# Editing a nanobody against the FAD assembly factor SdhE

The starting design is a nanobody that lies across several helices, and their adjoining loops, on the FAD assembly factor SdhE from Rhodospirillales. Nothing here is measured: structures and outcomes alike are computed.

Target: MAESLDIRRKRLKLLSHQRGMLETSLLLRAFAERFLPDLNADGLDRYEAVVDALDNDLMDWIVGKTPPPAHIDPGIIEIIKNIRNET

Starting nanobody: QVQLVESGGGLVQAGGSLRLSCAASGFTSPPLYDAWYRQAPGKEREWVAAIDVKGGTTKYADSVKGRFTISRDNAKNTVYLQMNSLKPEDTAVYYCYVLSPGVYWGQGTQVTVSA

Predicted structure:
């Protein structure tokens, strides 16, 4: 059976918390709380690509050490950077 | 059917001003996040400014602080970028970005600043 959007949002929220690195866990948790309830399948696809990234790669993008690759939406990375600057 | 249409680009002399508009259609509610990006020839697309509708804050790249202002007219569902004191290095295609419910990018509007 296909995963409902509601179940998918809950799964991605859980995966956002289950990071080996504390900082990425806190940042992705904050993003998920703020945006996941309103994202459609396309938005969730774009976020899931970020969730699937290795913590070291994700932090490199967030701190600006390397640009995100083509399959990672740079808009989502910029939102996460903005979240980081708020805390 | 969601669409973003940028307008307001053009050719301007250094020191001049332009106002970019990003008209959004097909949304049933305001987006949660609006931003402007730009891409100069041979360079990567870079973030310029953002307005976080839910948080009520605006943010700017260091290269444009004090010169550019992002704003939103909710009645028209339109985001603006007021660009003052333009420099040749501001020359780029400017793209509107919206998040919620999905990821949406505009087609871009050319801004050219001559010396």

Numbering is sequential along each chain, with no antibody scheme applied. In CDR3, L99 sits in a hydrophobic patch on the target, while P101 and V103 make backbone hydrogen bonds to the target's N40 and D42. CDR1 rests against the target's F35, D38 and I79, and CDR2 reaches its R34 and N82. The binder's Y37, Y97 and W105 gather around the target's D73, P74 and G75. Each variant is built on the working design, the best so far, and compared with it.

## P101W

The binder's P101, in CDR3, lies against the target's N40, and their backbones share a hydrogen bond. The P101W substitution is predicted to reduce affinity sharply. No reliable complex emerges, perhaps because an indole cannot fit where the chains approach so closely.

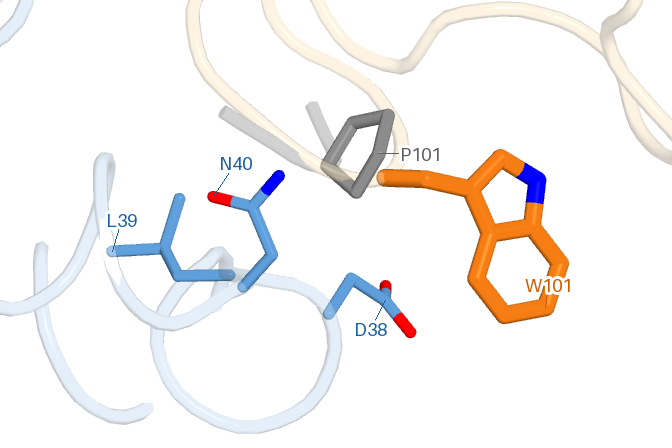
P101W beside the target's D38, L39 and N40, with the old side chain gray, the new one orange and target residues blue. The close-ups each come from a single predicted structure, whose polar contacts are dashed; the text counts only contacts that most of the models share.

## S29K and L99F

S29 in CDR1 has no lasting contact, while L99 nestles among the target's F31, F35, L39 and I79. The variant probably binds about equally, and neither edit is kept. K29 stays free and F99 meets the same partners as leucine, but the nanobody shifts, gaining some contacts and losing others. The patch seems to accept a ring without rewarding it.

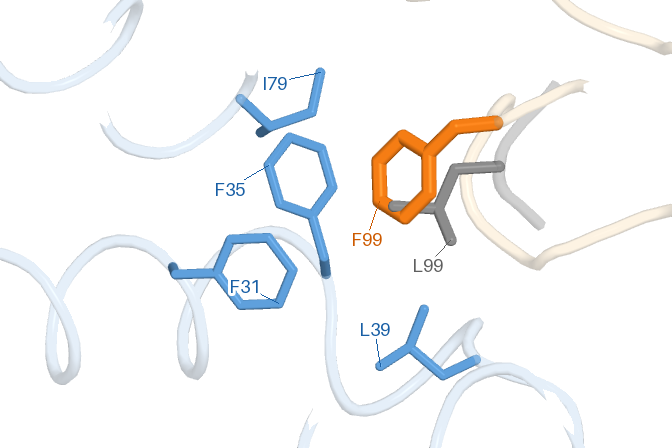
L99F among the target's F31, F35, L39 and I79.

## G102P

G102 in CDR3 only grazes the target's N40, D42 and G43. Calculations indicate that G102P strongly disfavors complex formation, leaving no dependable placement. Proline restricts the backbone and removes its amide hydrogen, which may disturb the hydrogen-bonded residues on either side.

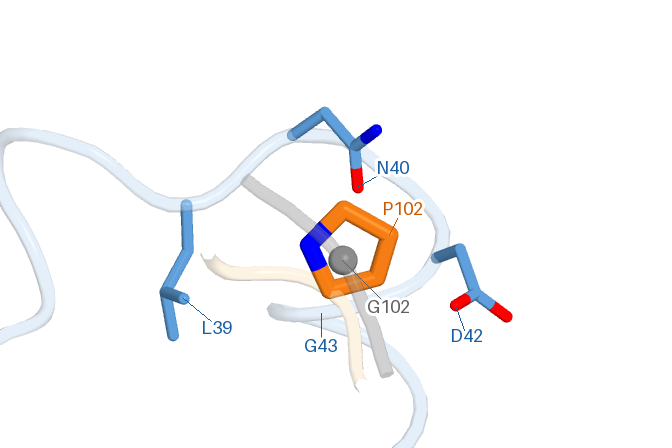
G102P, laid onto the earlier design's pose, with the target's L39, N40, D42 and G43.

## K59Y and P101A

K59 in CDR2 leans on the target's N82, and P101 holds the backbone link to its N40. The pair outperforms the working design in the predictions, and both edits are carried forward.

Y59 still lies against N82 and adds a hydrogen bond to the target's E86, while A101 preserves the N40 link. The binder's L99 loses the target's I79, and its W105 loses the bond to D73. Tyrosine's broad face and hydroxyl plausibly suit this polar edge, but either edit could supply the gain.

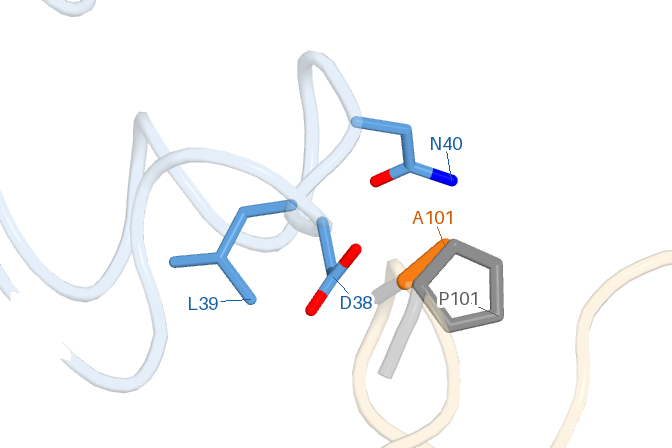
P101A beside the target's D38, L39 and N40.

## L99F and V103T

L99 now touches the target's F35 and L39. V103, also in CDR3, rests on the target's R46 and D73, with a backbone bond to D42. As a result of these edits, predicted affinity decreases, and both are dropped.

F99 additionally reaches F31 and I79, and T103 hydrogen bonds to R46 and D73, so the contacts do not explain the loss. Since L99F was tolerated alongside S29K, I suspect the threonine, whose hydroxyl must shed water to enter the interface, but it is not tested alone.

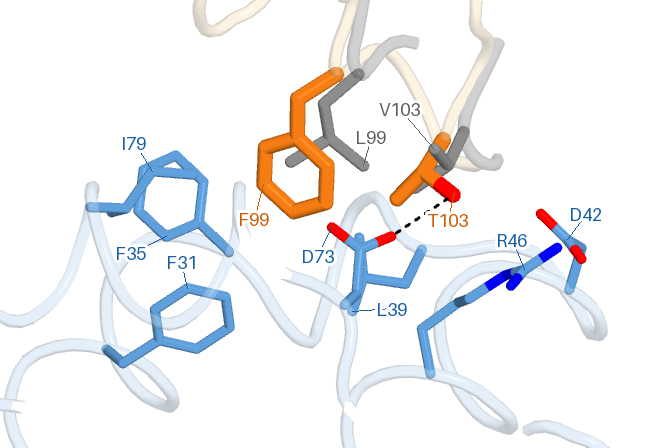
L99F and V103T with the target's F31, F35, L39, D42, R46, D73 and I79.

## Y33D and G102K

Y33 in CDR1 covers the target's I79, and G102 skims its N40, D42 and G43. Together the substitutions are predicted to reduce affinity severely, and no convincing complex forms. Aspartate is a poor partner for isoleucine, and lysine may be too long for position 102; either could be responsible.

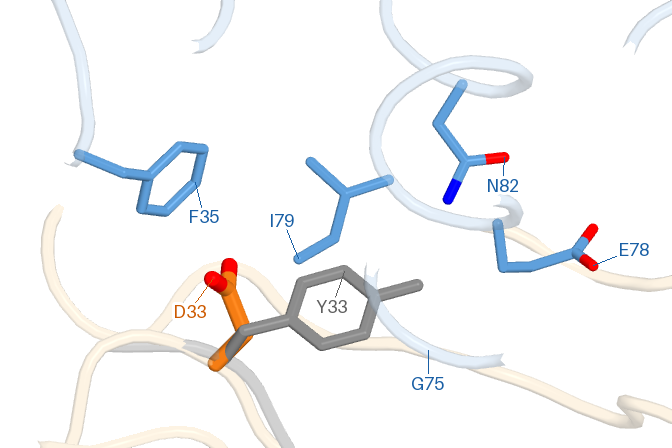
Y33D, laid onto the earlier design's pose, with the target's F35, G75, E78, I79 and N82.

## L32K and Y59K

L32 in CDR1 sits against the target's F35 and D38, while Y59 engages its N82 and E86. The variant is expected to bind worse. K32 keeps both neighbors and forms a salt bridge with D38, but K59 hardly reaches its partners, and the binder's L99 slips off the target's L39. An exposed ion pair may not repay those losses, though the edits cannot be separated.

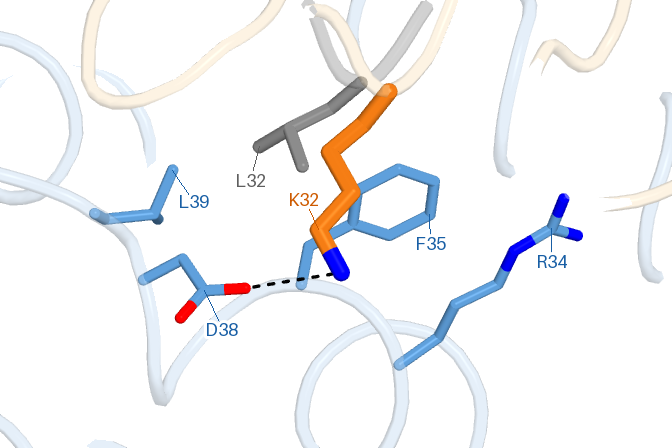
L32K with the target's R34, F35, D38 and L39.

## Y97Q and A101V

Y97 in CDR3 hydrogen bonds to the target's D73 and lies over G75, while A101 maintains the link to its N40. Calculations indicate that the pair strongly disfavors complex formation.

The nanobody moves: Q97 bonds to the target's N82 instead, V101 merely brushes the surface, and the binder's Y37 and V103 lose their hydrogen bonds. Removing the ring, or crowding N40 with a branched side chain, could put CDR3 out of register.

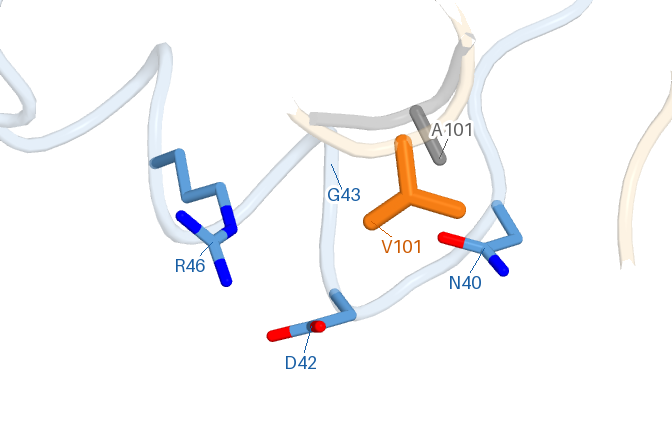
A101V, with the old binder laid onto the new pose, near the target's N40, D42, G43 and R46.

## Y97R and L99G

Y97 sits at the target's D73 and G75, and L99 at its F35 and L39. This pair falls far short of the working design in the predictions, with no trustworthy binding mode. Arginine could in principle pair with D73, but it lacks tyrosine's ring, and glycine presumably leaves the hydrophobic patch unfilled.

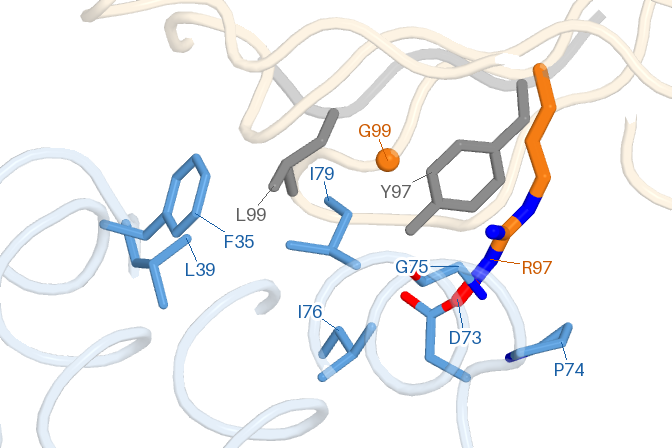
Y97R and L99G with the target's F35, L39, D73, P74, G75, I76 and I79.

## D52S

D52 in CDR2 forms a salt bridge with the target's R34. With D52S, predicted affinity drops steeply. Serine finds no stable partner, and the binder's Y97 and V103 stop packing against the target's D73. The lost charge pair may contribute, but those distant changes suggest that aspartate also helps shape or seat the nanobody.

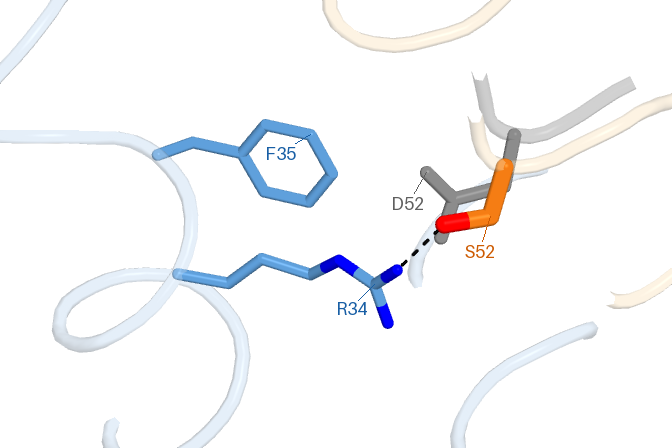
D52S near the target's R34 and F35.

## K54R

In the working design, K54 of CDR2 hydrogen bonds to the backbone of the target's R34 and forms a salt bridge with D38. The K54R substitution is predicted to enhance affinity and is kept. Arginine makes the same contacts, so the gain may lie in geometry: its flat guanidinium offers more donors for spanning a carbonyl and a carboxylate.

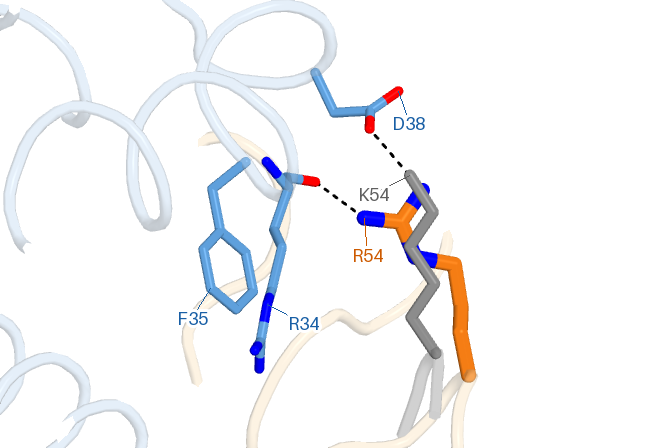
K54R with the target's R34, F35 and D38.

## Y33V

Y33 now rests on the target's I79 and hydrogen bonds to N82. The Y33V variant is expected to bind much worse. Valine touches the target's F35 and I79 but cannot bond to N82, and the binder's Y97 no longer packs on the target's D73. The smaller residue may seat less well in this particular background, though the contact changes look modest for so large a loss.

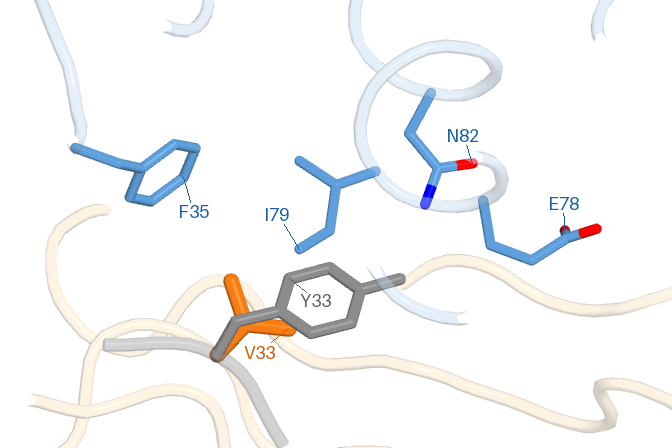
Y33V with the target's F35, E78, I79 and N82.

## V103E

V103 lies against the target's R46 and D73, its backbone bonded to D42. Calculations indicate that V103E heavily disfavors complex formation, and no credible pose remains. Repulsion from the two aspartates likely outweighs any attraction to R46.

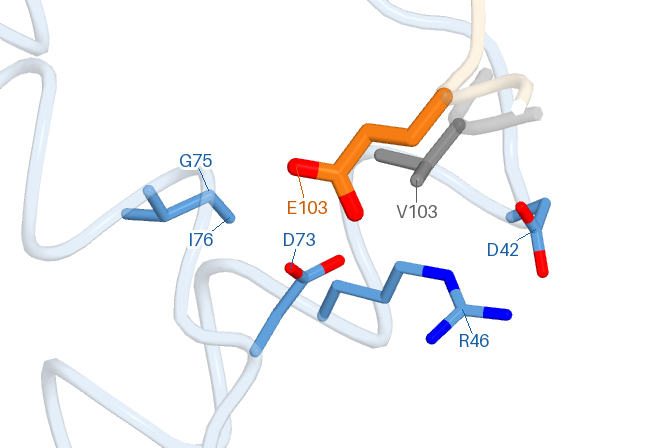
V103E with the target's D42, R46, D73, G75 and I76.

## L32Y

L32 fits against the target's F35 and D38. The tyrosine variant badly underperforms the working design in the predictions and finds no reliable placement. A long, rigid ring may not fit against this helix, where the more flexible leucine and lysine can.

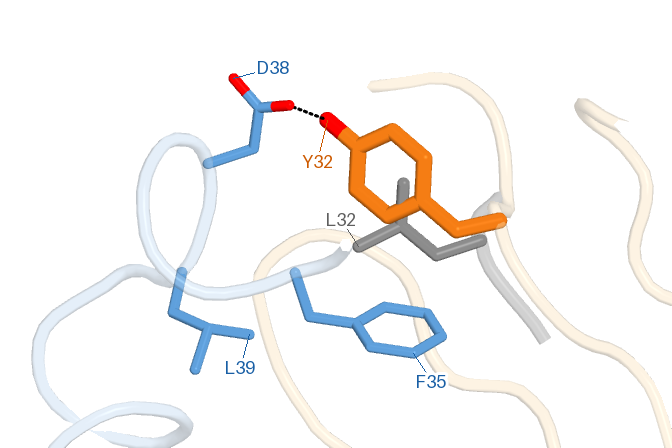
L32Y with the target's F35, D38 and L39.

## R54P and Y59D

R54 grips the target's R34 backbone and D38, and Y59 contacts its N82 and E86. With both edits, predicted affinity falls sharply and the complex becomes uncertain. Proline cannot reproduce arginine's bonds, and aspartate would bring a like charge toward E86, so both changes are plausible liabilities.

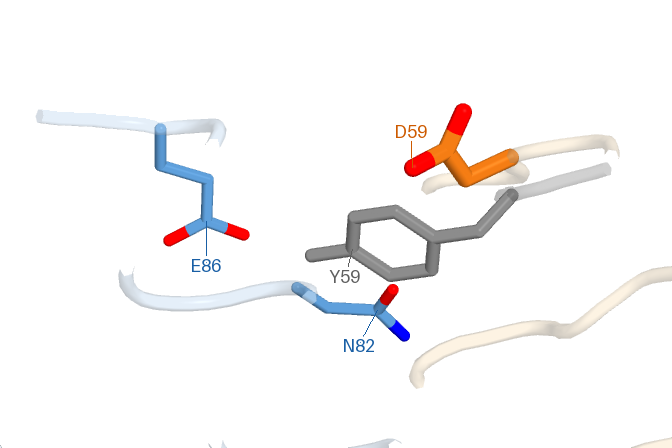
Y59D near the target's N82 and E86.

## P31L and G102S

P31 in CDR1 makes no persistent contact, and G102 only lightly meets the target's N40, D42 and G43. The substitutions are predicted to enhance affinity, and both join the working design.

S102 lies against the target's D42 and hydrogen bonds to it and to R46, while L31 stays clear. The binder's Y37, Y97 and L99 each give up some contact. A small hydroxyl suits this charged pair and is the likelier source of the gain, although removing proline could also relax CDR1.

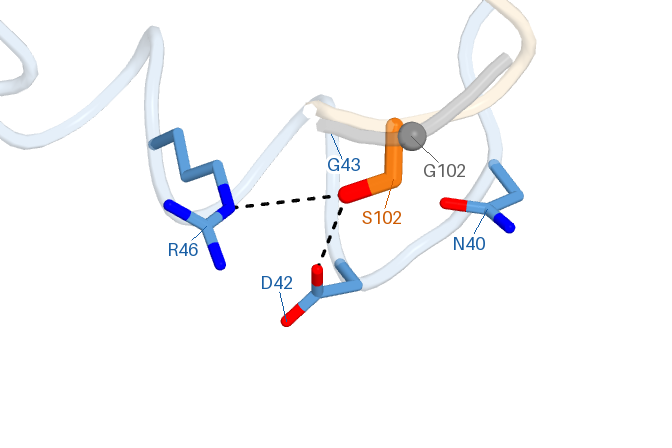
G102S with the target's N40, D42, G43 and R46.

## Y33V and G55T

Y33 now touches the target's F35 and I79 and bonds to N82, while G55 in CDR2 has no regular partner. The variant is predicted to bind better, and both edits are kept.

V33 retains F35 and I79, and T55 makes no lasting contact. The binder's L99 regains the target's I79, while D52 loses its salt bridge to the target's R34. The contacts do not explain why Y33V fares so differently here. T55, or the L31 and S102 acquired since, may change how the loops sit.

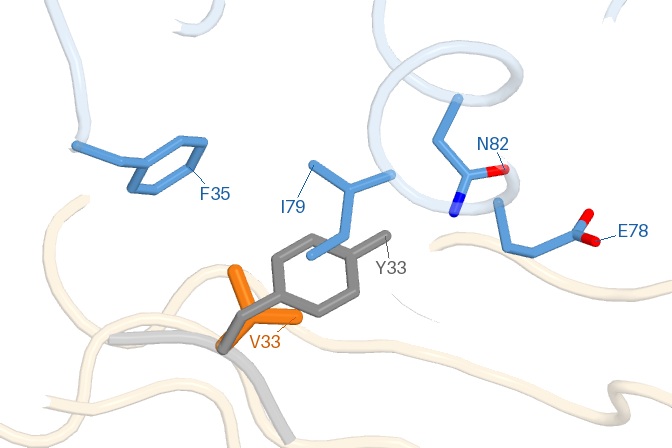
Y33V with the target's F35, E78, I79 and N82.

## L32V and R54E

L32 contacts the target's F35 and D38, and R54 bonds to its D38 and R34 backbone. Calculations indicate that the pair strongly disfavors complex formation, with no settled pose. Glutamate would face D38 with a like charge, and valine may be too short to cover F35; their shares are unknown.

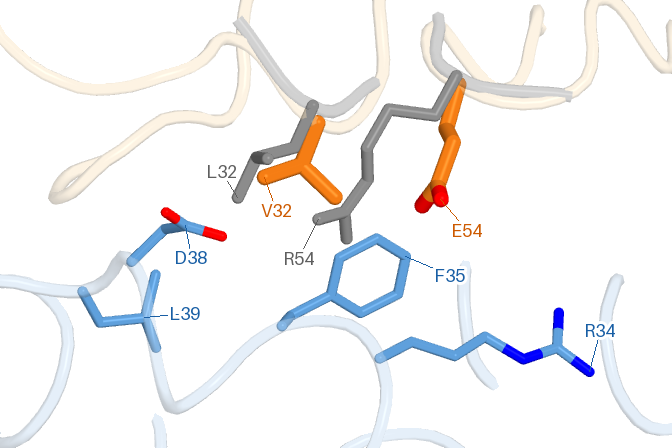
L32V and R54E, laid onto the earlier design's pose, with the target's R34, F35, D38 and L39.

## The final design

The best design carries P31L, Y33V, K54R, G55T, K59Y, P101A and G102S. It is predicted to bind far better than the start, with a confidently modelled interface.

Final nanobody: QVQLVESGGGLVQAGGSLRLSCAASGFTSPLLVDAWYRQAPGKEREWVAAIDVRTGTTYYADSVKGRFTISRDNAKNTVYLQMNSLKPEDTAVYYCYVLSASVYWGQGTQVTVSA

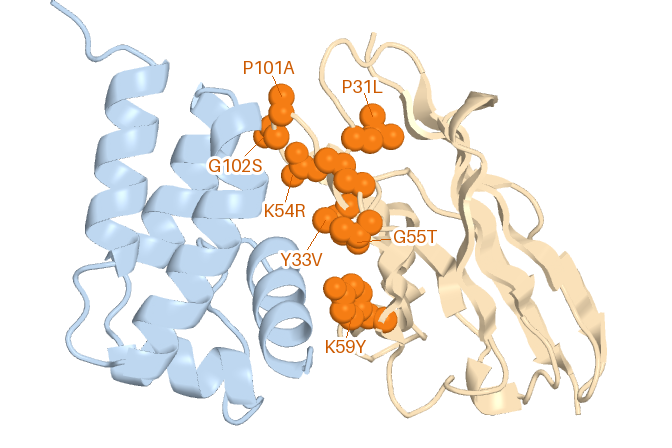
The whole final complex, with the target pale blue, the binder pale orange and side chains that differ from the start as orange spheres.

## What SdhE wants from a binder

The predictions favor hydrophobic cover for the target's F35 and I79, supplied by the binder's L32, V33 and L99. Valine at 33 depends on its background, and phenylalanine at 99 brings no evident advantage.

Around that patch they favor well-placed polar groups: arginine at 54 for the target's D38 and R34 backbone, tyrosine at 59 for its N82 and E86, and tyrosine at 97 for its D73. Where CDR3 passes the target's N40, D42 and R46, compact residues fare best, with alanine at 101, serine at 102 and valine at 103. Aspartate at 52 is worth keeping, although its salt bridge is absent from the final model.

The predictions disfavor large rings at 32 and 101, proline at 102 and glutamate at 103. Acids at 33, 54 and 59 also appear unwelcome, though each was tried only alongside another edit. Extra hydrogen bonds or salt bridges do not by themselves ensure better predicted binding.